The binder, a nanobody, covers a helical stretch of a transposase from Pseudomonadota, along with the loop and strands beside it. This surface mixes oily methionines and leucines with histidines and charged side chains.

Target sequence: MPMDIDGLSFEELLELNQRVVARLKMLESMQAHLEMMRFHPGQRVSFAHQGGRLMGTVVKYNRKTVTVVTDNHQSWNVPPHLLSPVKDARPTQPQQPTSDKKQLR

Starting nanobody: EVQLVESGGGLVQTGGSLRLSCTASGSISSNQVMGWYRQVPGTQYELVAGINNSKMTLYEDSVKGRFTISRDNAKNTLYLQMNSLKPEDTGMYYCAGLGTPDDDPSWGQGTQVTVSS

Structure prediction before any mutation:
Amino acid sequence: MPMDIDGLSFEELLELNQRVVARLKMLESMQAHLEMMRFHPGQRVSFAHQGGRLMGTVVKYNRKTVTVVTDNHQSWNVPPHLLSPVKDARPTQPQQPTSDKKQLR
Amino acid sequence: EVQLVESGGGLVQTGGSLRLSCTASGSISSNQVMGWYRQVPGTQYELVAGINNSKMTLYEDSVKGRFTISRDNAKNTLYLQMNSLKPEDTGMYYCAGLGTPDDDPSWGQGTQVTVSS
């Protein structure tokens, strides 16, 4: 819908600009909030880092990010739009250390 | 605290349809985002569809064109119309709501959807 702004007074333009900016910020916030639903705590995800991809698990929501604990046990705060779900979350070879239950002392 | 109650699940044949409902008790903020998640056996929870108060929607790719999310703010009710159901859609379906980005989602108890061959 085209709008003819050349016919507006200075005061009308100022009011229009304030309303447009406020509306855009509201819509961007609502879209970001909706996008956070793509990911939930416990979900397996991946994201790009230094030319590769890190794999991890979502552990919580933050204001503008989700917290992901990677498989190498590092914590990352990642914006939702940078995350990809891992739809076939096949386990890699299970080479986890299991020695902590064997250690007595 | 908002309590969410799902209904409308059941057993249906492939190609059939179901309509899920989720009614919220208590106050729901006008900023609330609501949606449906599912847990299909052998998989993690996944978002099926989401909707906000401006009627922006989000769908998982596997359900686009088959599922439609909607909300009736006057009734505090969220709907999921599921058409052209497939056995892969079998799972427990949960209603969820987010009031603010910082808060954990409120979740319902789930309603079972089973799609037979």

Residues are numbered sequentially along each chain, not by an antibody scheme. All structures and outcomes here are computed predictions, and none has been checked by experiment. Every mutation is made in the nanobody, on the best design so far, called the current lead.

At the start, the binder's CDR1 and CDR2 loops lie along the target's helix, and CDR3 reaches target His33, Tyr61 and Arg63. The framework also takes part: binder Tyr37, Gln44, Tyr45 and Leu47 meet the target between Met37 and Arg44.

## Trial 1: Gly99Arg

Binder Gly99, in CDR3, only grazes target His33. Assume Gly99Arg is introduced. Is binding predicted to drop?

Result: No, it is predicted to stay about level, and the starting design remains the lead. The arginine finds no lasting partner. Binder Tyr45 picks up target Thr92, Gln93 and Pro94, with no evident benefit.

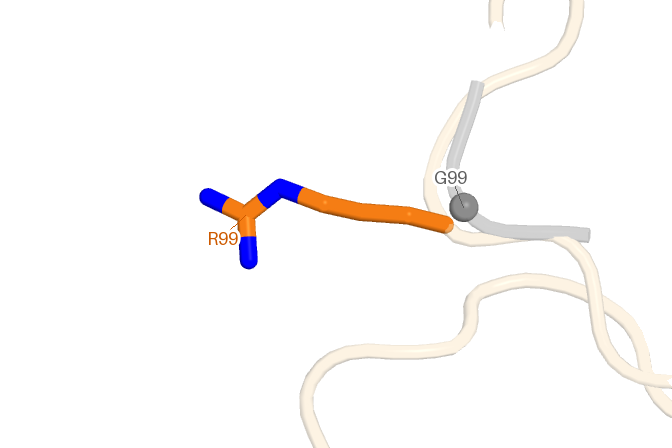
Gly99Arg in overlay, with the old residue gray and the new one orange; target residues, blue in these close-ups, are too distant to be drawn here. Dashes in these pictures mark polar contacts in a single prediction; the text counts only contacts that most of the models share.

## Trial 2: Leu58Phe

Binder Leu58, in CDR2, rests against target Leu34, Glu35 and Arg38. Compare the Leu58Phe variant with the current lead: which is predicted to bind more tightly?

Result: The current lead, so leucine stays. The variant cannot be placed reliably on the target. A rigid ring may fit poorly where leucine meets the helix.

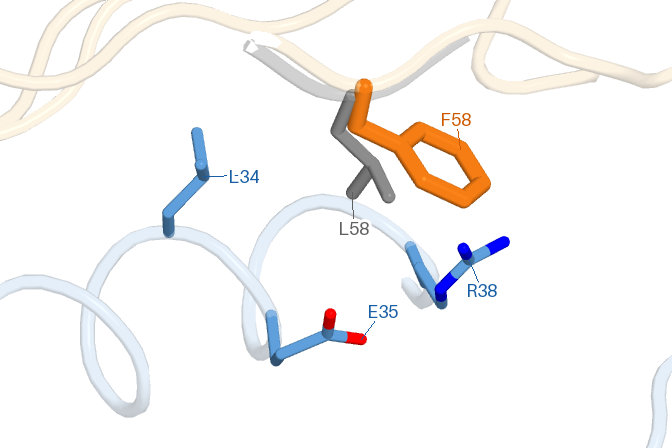
Leu58Phe in overlay, with target Leu34, Glu35 and Arg38.

## Trial 3: Asn52Trp

Binder Asn52, in CDR2, lightly brushes target Met30, Gln31 and Leu34. Is predicted binding impaired by Asn52Trp?

Result: Not at all; it is enhanced, and this variant becomes the lead. Trp52 lies against target Met26, Leu27 and Met30, while binder Met56 gains target Leu34. The broad indole ring probably buries an oily patch that the small, polar asparagine leaves uncovered.

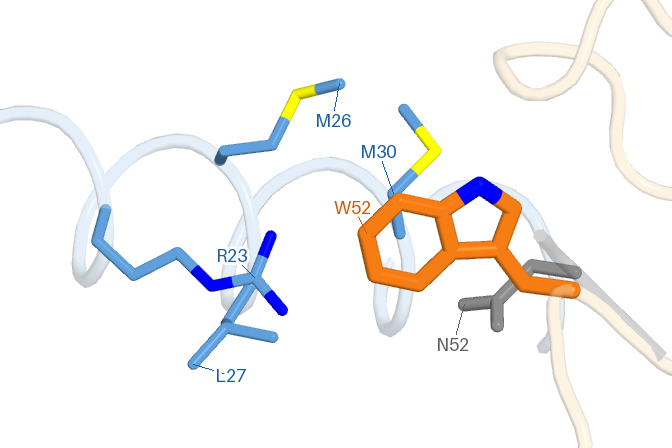
Asn52Trp in overlay, with target Arg23, Met26, Leu27 and Met30.

## Trial 4: Met56Ile

Binder Met56, in CDR2, now spreads across target Leu27, Met30, Gln31 and Leu34. How would Met56Ile change the predicted engagement with the target?

Result: It weakens engagement greatly and is dropped. No dependable binding arrangement emerges. Isoleucine is also hydrophobic, but it is shorter and branches next to the backbone, which may stop it from following the helix surface.

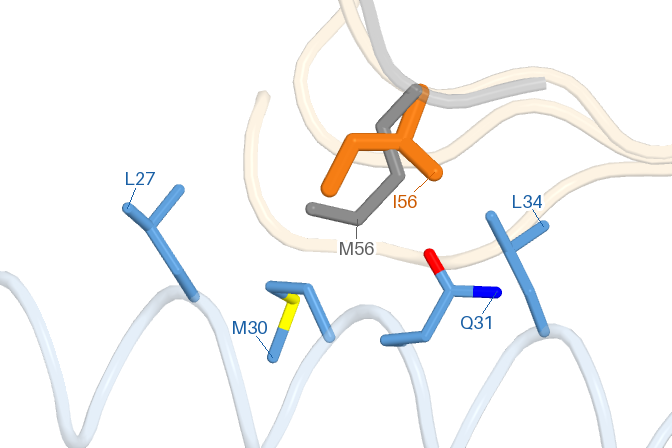
Met56Ile in overlay, with target Leu27, Met30, Gln31 and Leu34.

## Trial 5: Pro105Val

Binder Pro105, in CDR3, leans on target Tyr61. Assume Pro105Val is introduced. Is binding expected to drop?

Result: No, it is expected to stay much the same, and the lead is unchanged. Valine also meets Tyr61 and adds no partner, as might be expected from a nonpolar residue of similar size.

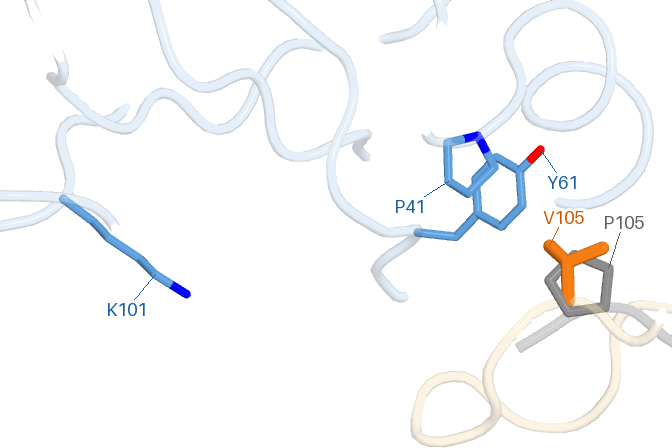
Pro105Val with target Pro41, Tyr61 and Lys101.

## Trial 6: Asp102Thr

Binder Asp102, in CDR3, skims target Tyr61 and Asn62. Which is predicted to bind more tightly, the Asp102Thr variant or the current lead?

Result: Neither; they look equivalent, and the lead stands. Threonine makes only glancing contact with Tyr61, so the acidic charge appears to contribute little.

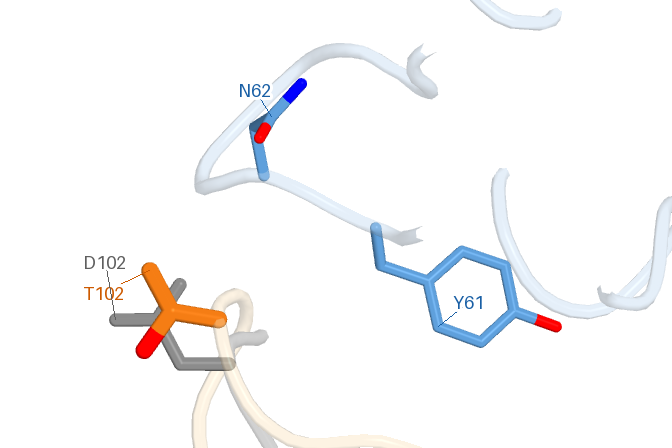
Asp102Thr with target Tyr61 and Asn62.

## Trial 7: Thr57Asp + Leu58Ser + Gly99Ala

In the binder, Thr57 grazes target Leu34, Leu58 sits against target Leu34 and Arg38, and Gly99 has no stable partner. Is predicted binding impaired by these mutations together?

Result: Yes, severely, and none is kept. The complex cannot be modelled with confidence. Serine would remove the nonpolar cover over target Leu34, a plausible cost, but the mutations cannot be judged separately.

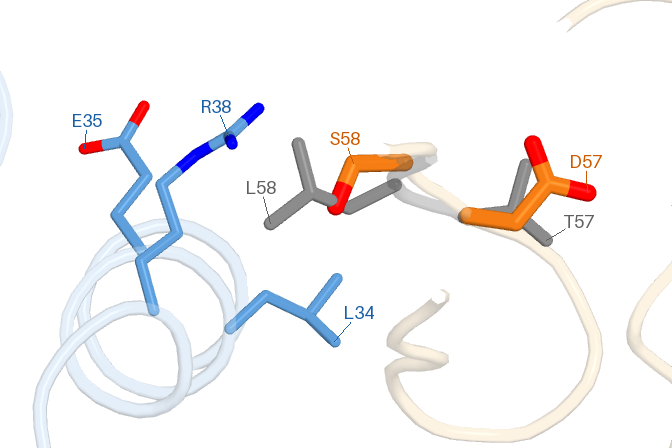
Leu58Ser and Thr57Asp in overlay, with target Leu34, Glu35 and Arg38.

## Trial 8: Asp104Glu

Binder Asp104, in CDR3, has no persistent contact with the target. How would Asp104Glu change the predicted engagement?

Result: It leaves engagement essentially unchanged and is not adopted. Glutamate carries the same charge a little farther out and still finds no regular partner.

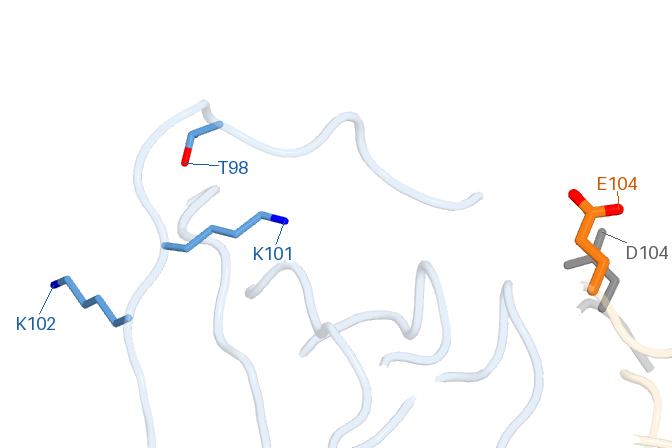
Asp104Glu with target Thr98, Lys101 and Lys102.

## Trial 9: Pro105Leu

Binder Pro105 still rests on target Tyr61. Assume Pro105Leu is introduced. Is binding predicted to drop?

Result: No, it is predicted to rise, and Leu105 joins Trp52 in the lead. Leucine keeps Tyr61 and also reaches target Pro41. Nearby, binder Leu98 gains target Met37, while binder Pro101 loses target His33. Since valine makes little difference here, the likely advantage is leucine's extra length, which bridges the two target rings.

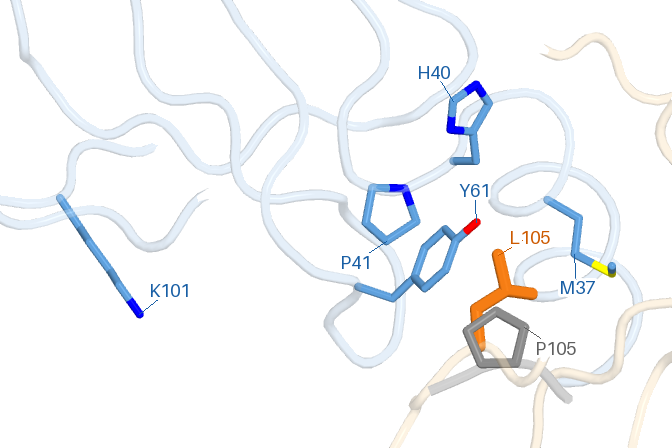
Pro105Leu with target Met37, His40, Pro41, Tyr61 and Lys101.

## Trial 10: Asn31Asp + Trp52Leu + Gly99Asp

Binder Asn31, in CDR1, brushes target Met26 and Met30. Binder Trp52 covers both of these and target Leu27, and Gly99 has no steady partner. Compare this variant with the current lead: which is predicted to bind more tightly?

Result: The current lead, by a wide margin, so it stays. Leu52 retains only target Met30, which Asp31 also meets, and Asp99 finds nothing. Binder Met56 loses target Leu34, and binder Tyr45 trades target His40 for a hydrogen bond to target Gln93. Losing the indole is a likely cause, although the added charges may share the blame.

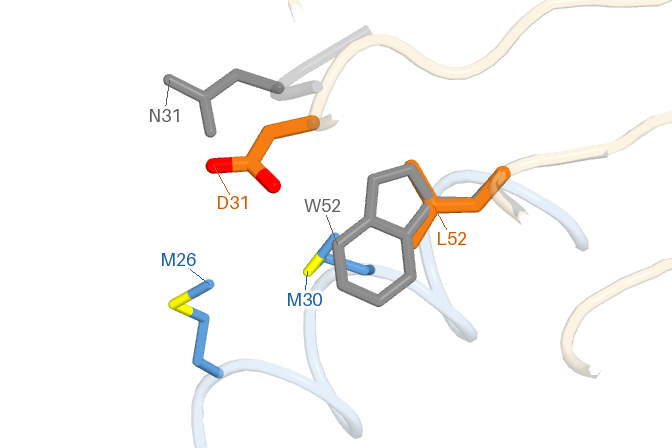
Trp52Leu and Asn31Asp in overlay, with target Met26 and Met30.

## Trial 11: Asn53Tyr + Met56Val + Ala96Val

In the binder, Asn53 makes no lasting contact, Met56 spans target Leu27, Met30, Gln31 and Leu34, and Ala96 just reaches target Met37. Is predicted binding impaired by this combination?

Result: Yes, heavily, and it is discarded. No trustworthy placement is found. Valine at 56 shares isoleucine's branching and may share its difficulty, though the other mutations could also matter.

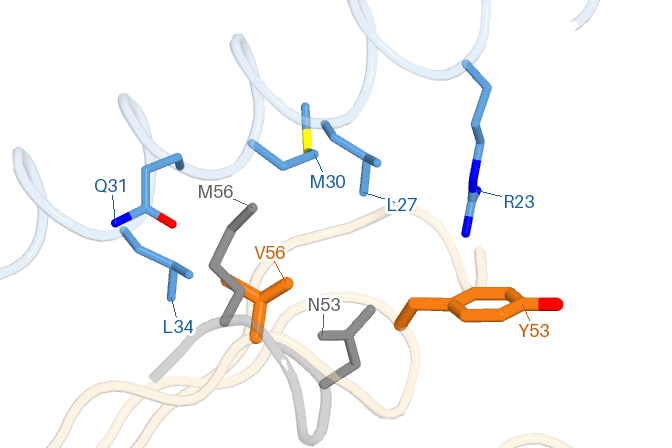
Met56Val and Asn53Tyr with target Arg23, Leu27, Met30, Gln31 and Leu34.

## Trial 12: Ser54Pro

Binder Ser54, in CDR2, has no regular target contact in the current lead. How would Ser54Pro change the predicted engagement?

Result: Engagement stays about the same, and serine is retained. Proline also stays clear of the target, and the loop seems to tolerate its stiffer backbone.

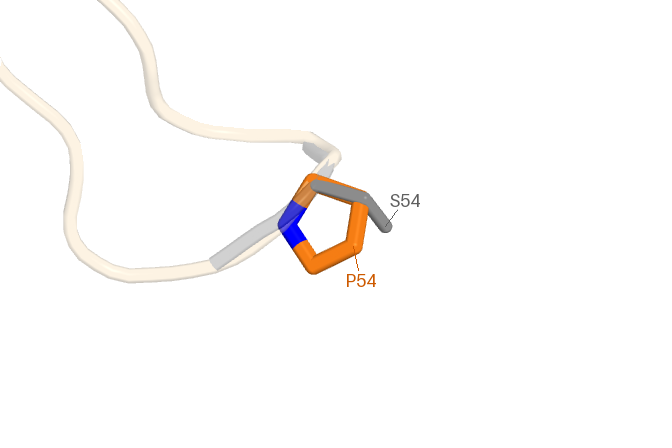
Ser54Pro in overlay, with no target residue near enough to draw.

## Trial 13: Ser30Leu + Ala96Leu + Leu105Phe

In the binder, Ser30 has no stable partner, Ala96 grazes target Met37, and Leu105 bridges target Pro41 and Tyr61. Assume all these mutations are introduced. Is binding predicted to drop?

Result: Yes, it is predicted to drop sharply, and the lead stands. The variant has no convincing position on the target. Extra bulk at 96 or 105 could crowd the region around target Met37 and Pro41, but no single cause is isolated.

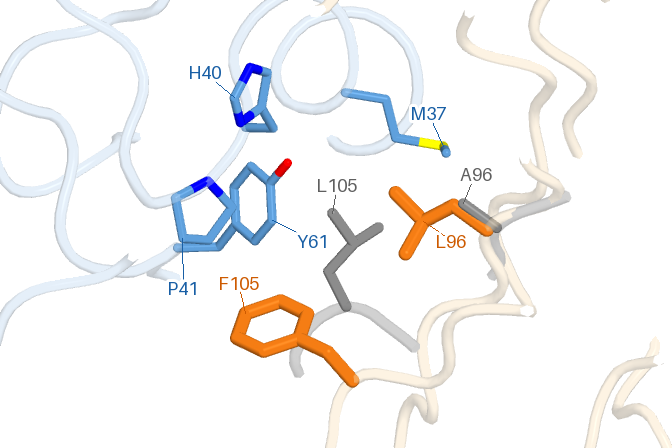
Leu105Phe and Ala96Leu in overlay, with target Met37, His40, Pro41 and Tyr61.

## Trial 14: Gly35Ala + Thr57Glu + Asp103Glu

Binder Gly35 skims target Met37, binder Thr57 skims target Leu34, and binder Asp103 has no lasting contact. Which is expected to bind more tightly, this variant or the current lead?

Result: The current lead, by far, and the mutations are dropped. The modelled arrangement is unreliable, and such faint original contacts explain little. Space may be tight at 35, or an acid at 57 may be unwelcome near target Leu34 and Glu35.

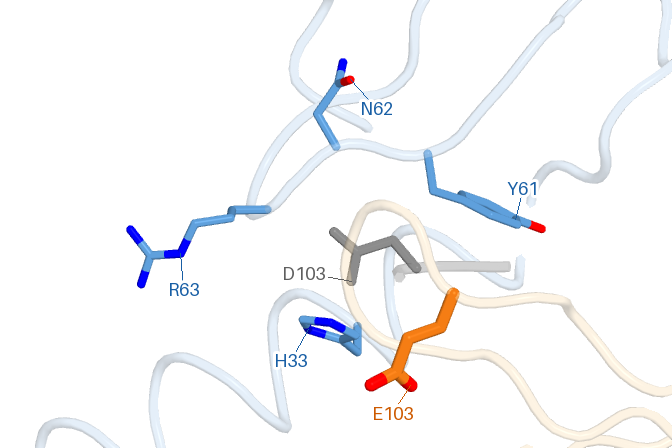
Asp103Glu in overlay, with target His33, Tyr61, Asn62 and Arg63.

## Trial 15: Gly35Tyr

Binder Gly35, at the end of CDR1, makes only slight contact with target Met37. Is predicted binding impaired by Gly35Tyr?

Result: Yes, badly, so glycine stays. No credible complex is obtained. Glycine probably leaves room for the target's helix to approach, or for the nanobody's own loops to settle. That would also fit the loss in the variant containing alanine here.

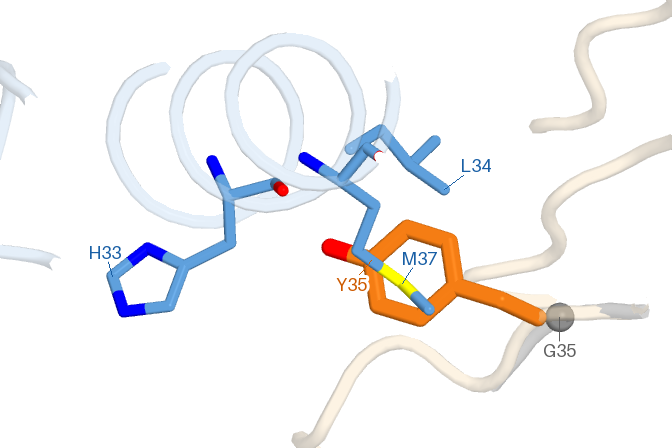
Gly35Tyr in overlay, with target His33, Leu34 and Met37.

## Trial 16: Leu58Val + Leu98Phe + Thr100Val

In the current lead, binder Leu58 contacts target Arg38, binder Leu98 contacts target Met37 and Tyr61, and binder Thr100 has no steady partner. How would these mutations change the predicted engagement?

Result: They weaken engagement and are not kept. Phe98 adds target His33 and Met36, while Val100 stays out of contact. Val58 loses target Arg38 and only brushes target Leu34, and binder Met56 lets go of target Leu27. A looser CDR2 may outweigh any gain in CDR3, though the effect of Phe98 alone is unknown.

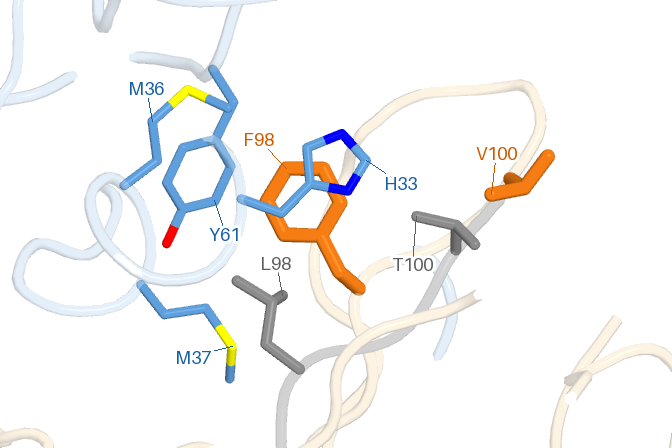
Leu98Phe and Thr100Val with target His33, Met36, Met37 and Tyr61.

## Trial 17: Val33Pro + Met56Tyr + Asp102Leu

Binder Val33, in CDR1, sits against target His33, Leu34 and Met37. Binder Met56 covers target Leu27, Met30, Gln31 and Leu34, and binder Asp102 now has no stable contact. Assume these mutations are introduced together. Is binding predicted to drop?

Result: No, it is predicted to rise, and the whole set enters the lead. Pro33 shifts to target Met30, and Tyr56 keeps only target Gln31. Leu102 lies against target His33 and hydrogen-bonds to it through its own backbone. Binder Asp103 gains a backbone-to-backbone hydrogen bond with target Tyr61, binder Asp104 meets target Pro41, and binder Leu105 adds target Met37.

A better seated CDR3 may more than repay the contacts lost on the helix, but no one mutation can take the credit. Tyrosine does show that position 56 can accept a long side chain other than methionine, at least in this combination.

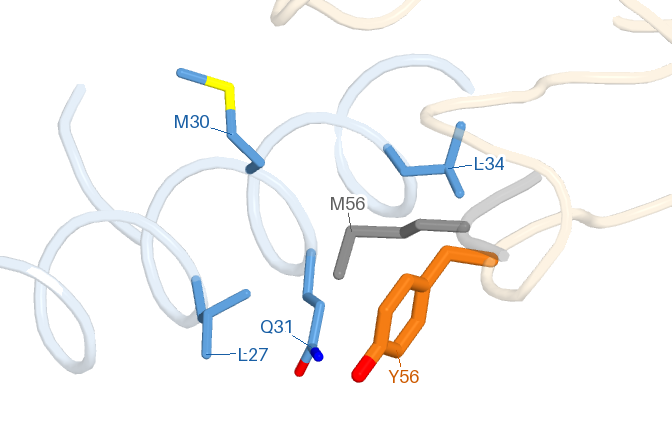
Met56Tyr with target Leu27, Met30, Gln31 and Leu34.

## Trial 18: Ser30Thr

Binder Ser30, in CDR1, has no persistent target contact. Compare the Ser30Thr variant with the current lead: which is predicted to bind more tightly?

Result: Neither; they look alike, and the lead is unchanged. Threonine likewise finds no partner, so its extra methyl group probably has nothing to cover.

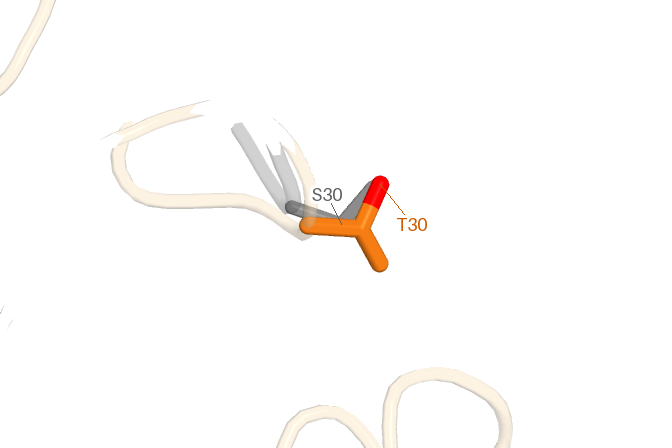
Ser30Thr in overlay, with no target residue close enough to draw.

## What this target wants from a binder

The best design overall comes from trial 17 and carries Val33Pro + Asn52Trp + Met56Tyr + Asp102Leu + Pro105Leu. It is predicted to bind far better than the start, with moderate confidence in the modelled interface.

Final nanobody: EVQLVESGGGLVQTGGSLRLSCTASGSISSNQPMGWYRQVPGTQYELVAGIWNSKYTLYEDSVKGRFTISRDNAKNTLYLQMNSLKPEDTGMYYCAGLGTPLDDLSWGQGTQVTVSS

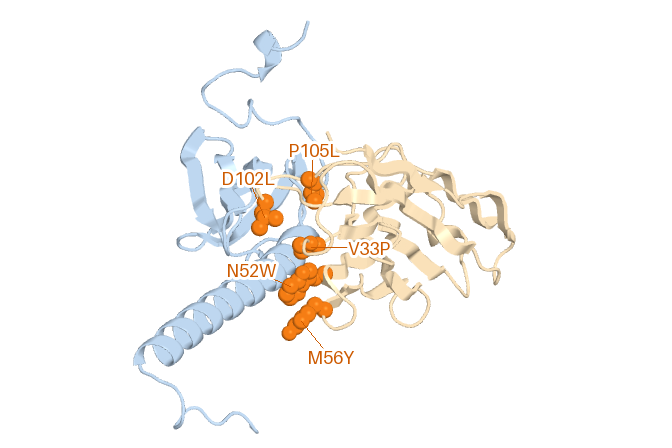
The whole final complex, with the target pale blue, the binder pale orange and the side chains that differ from the start as orange spheres.

The predictions favor nonpolar side chains sized to their sites. The clearest cases are a broad aromatic at binder 52, covering target Met26, Leu27 and Met30, and leucine at binder 105, among target Met37, His40, Pro41 and Tyr61. Leucine is also preferred at binder 58, against target Leu34 and Arg38. Position 56 appears to suit a long side chain without branching next to the backbone. Pro33, Tyr56 and Leu102 are supported only as a set, accompanied by backbone hydrogen bonds from CDR3 to target His33 and Tyr61.

Binder Leu98 adds cover over target His33, Met37 and Tyr61. In the framework, Tyr37 and Gln44 hydrogen-bond to the target's backbone, Tyr45 and Trp107 meet target His40, and Leu47 meets target Met37 and Arg38. These framework residues are never varied, so their importance is inferred from contacts alone.

The predictions argue against bulk at binder 35, isoleucine at 56 and phenylalanine at 58. On evidence from combinations only, they also discourage valine at 56, smaller residues at 52 or 58, acids at 57 and larger residues at 96. Single changes that make no firm new contact, as at 30, 54, 99 and 104, leave predicted binding about where it is.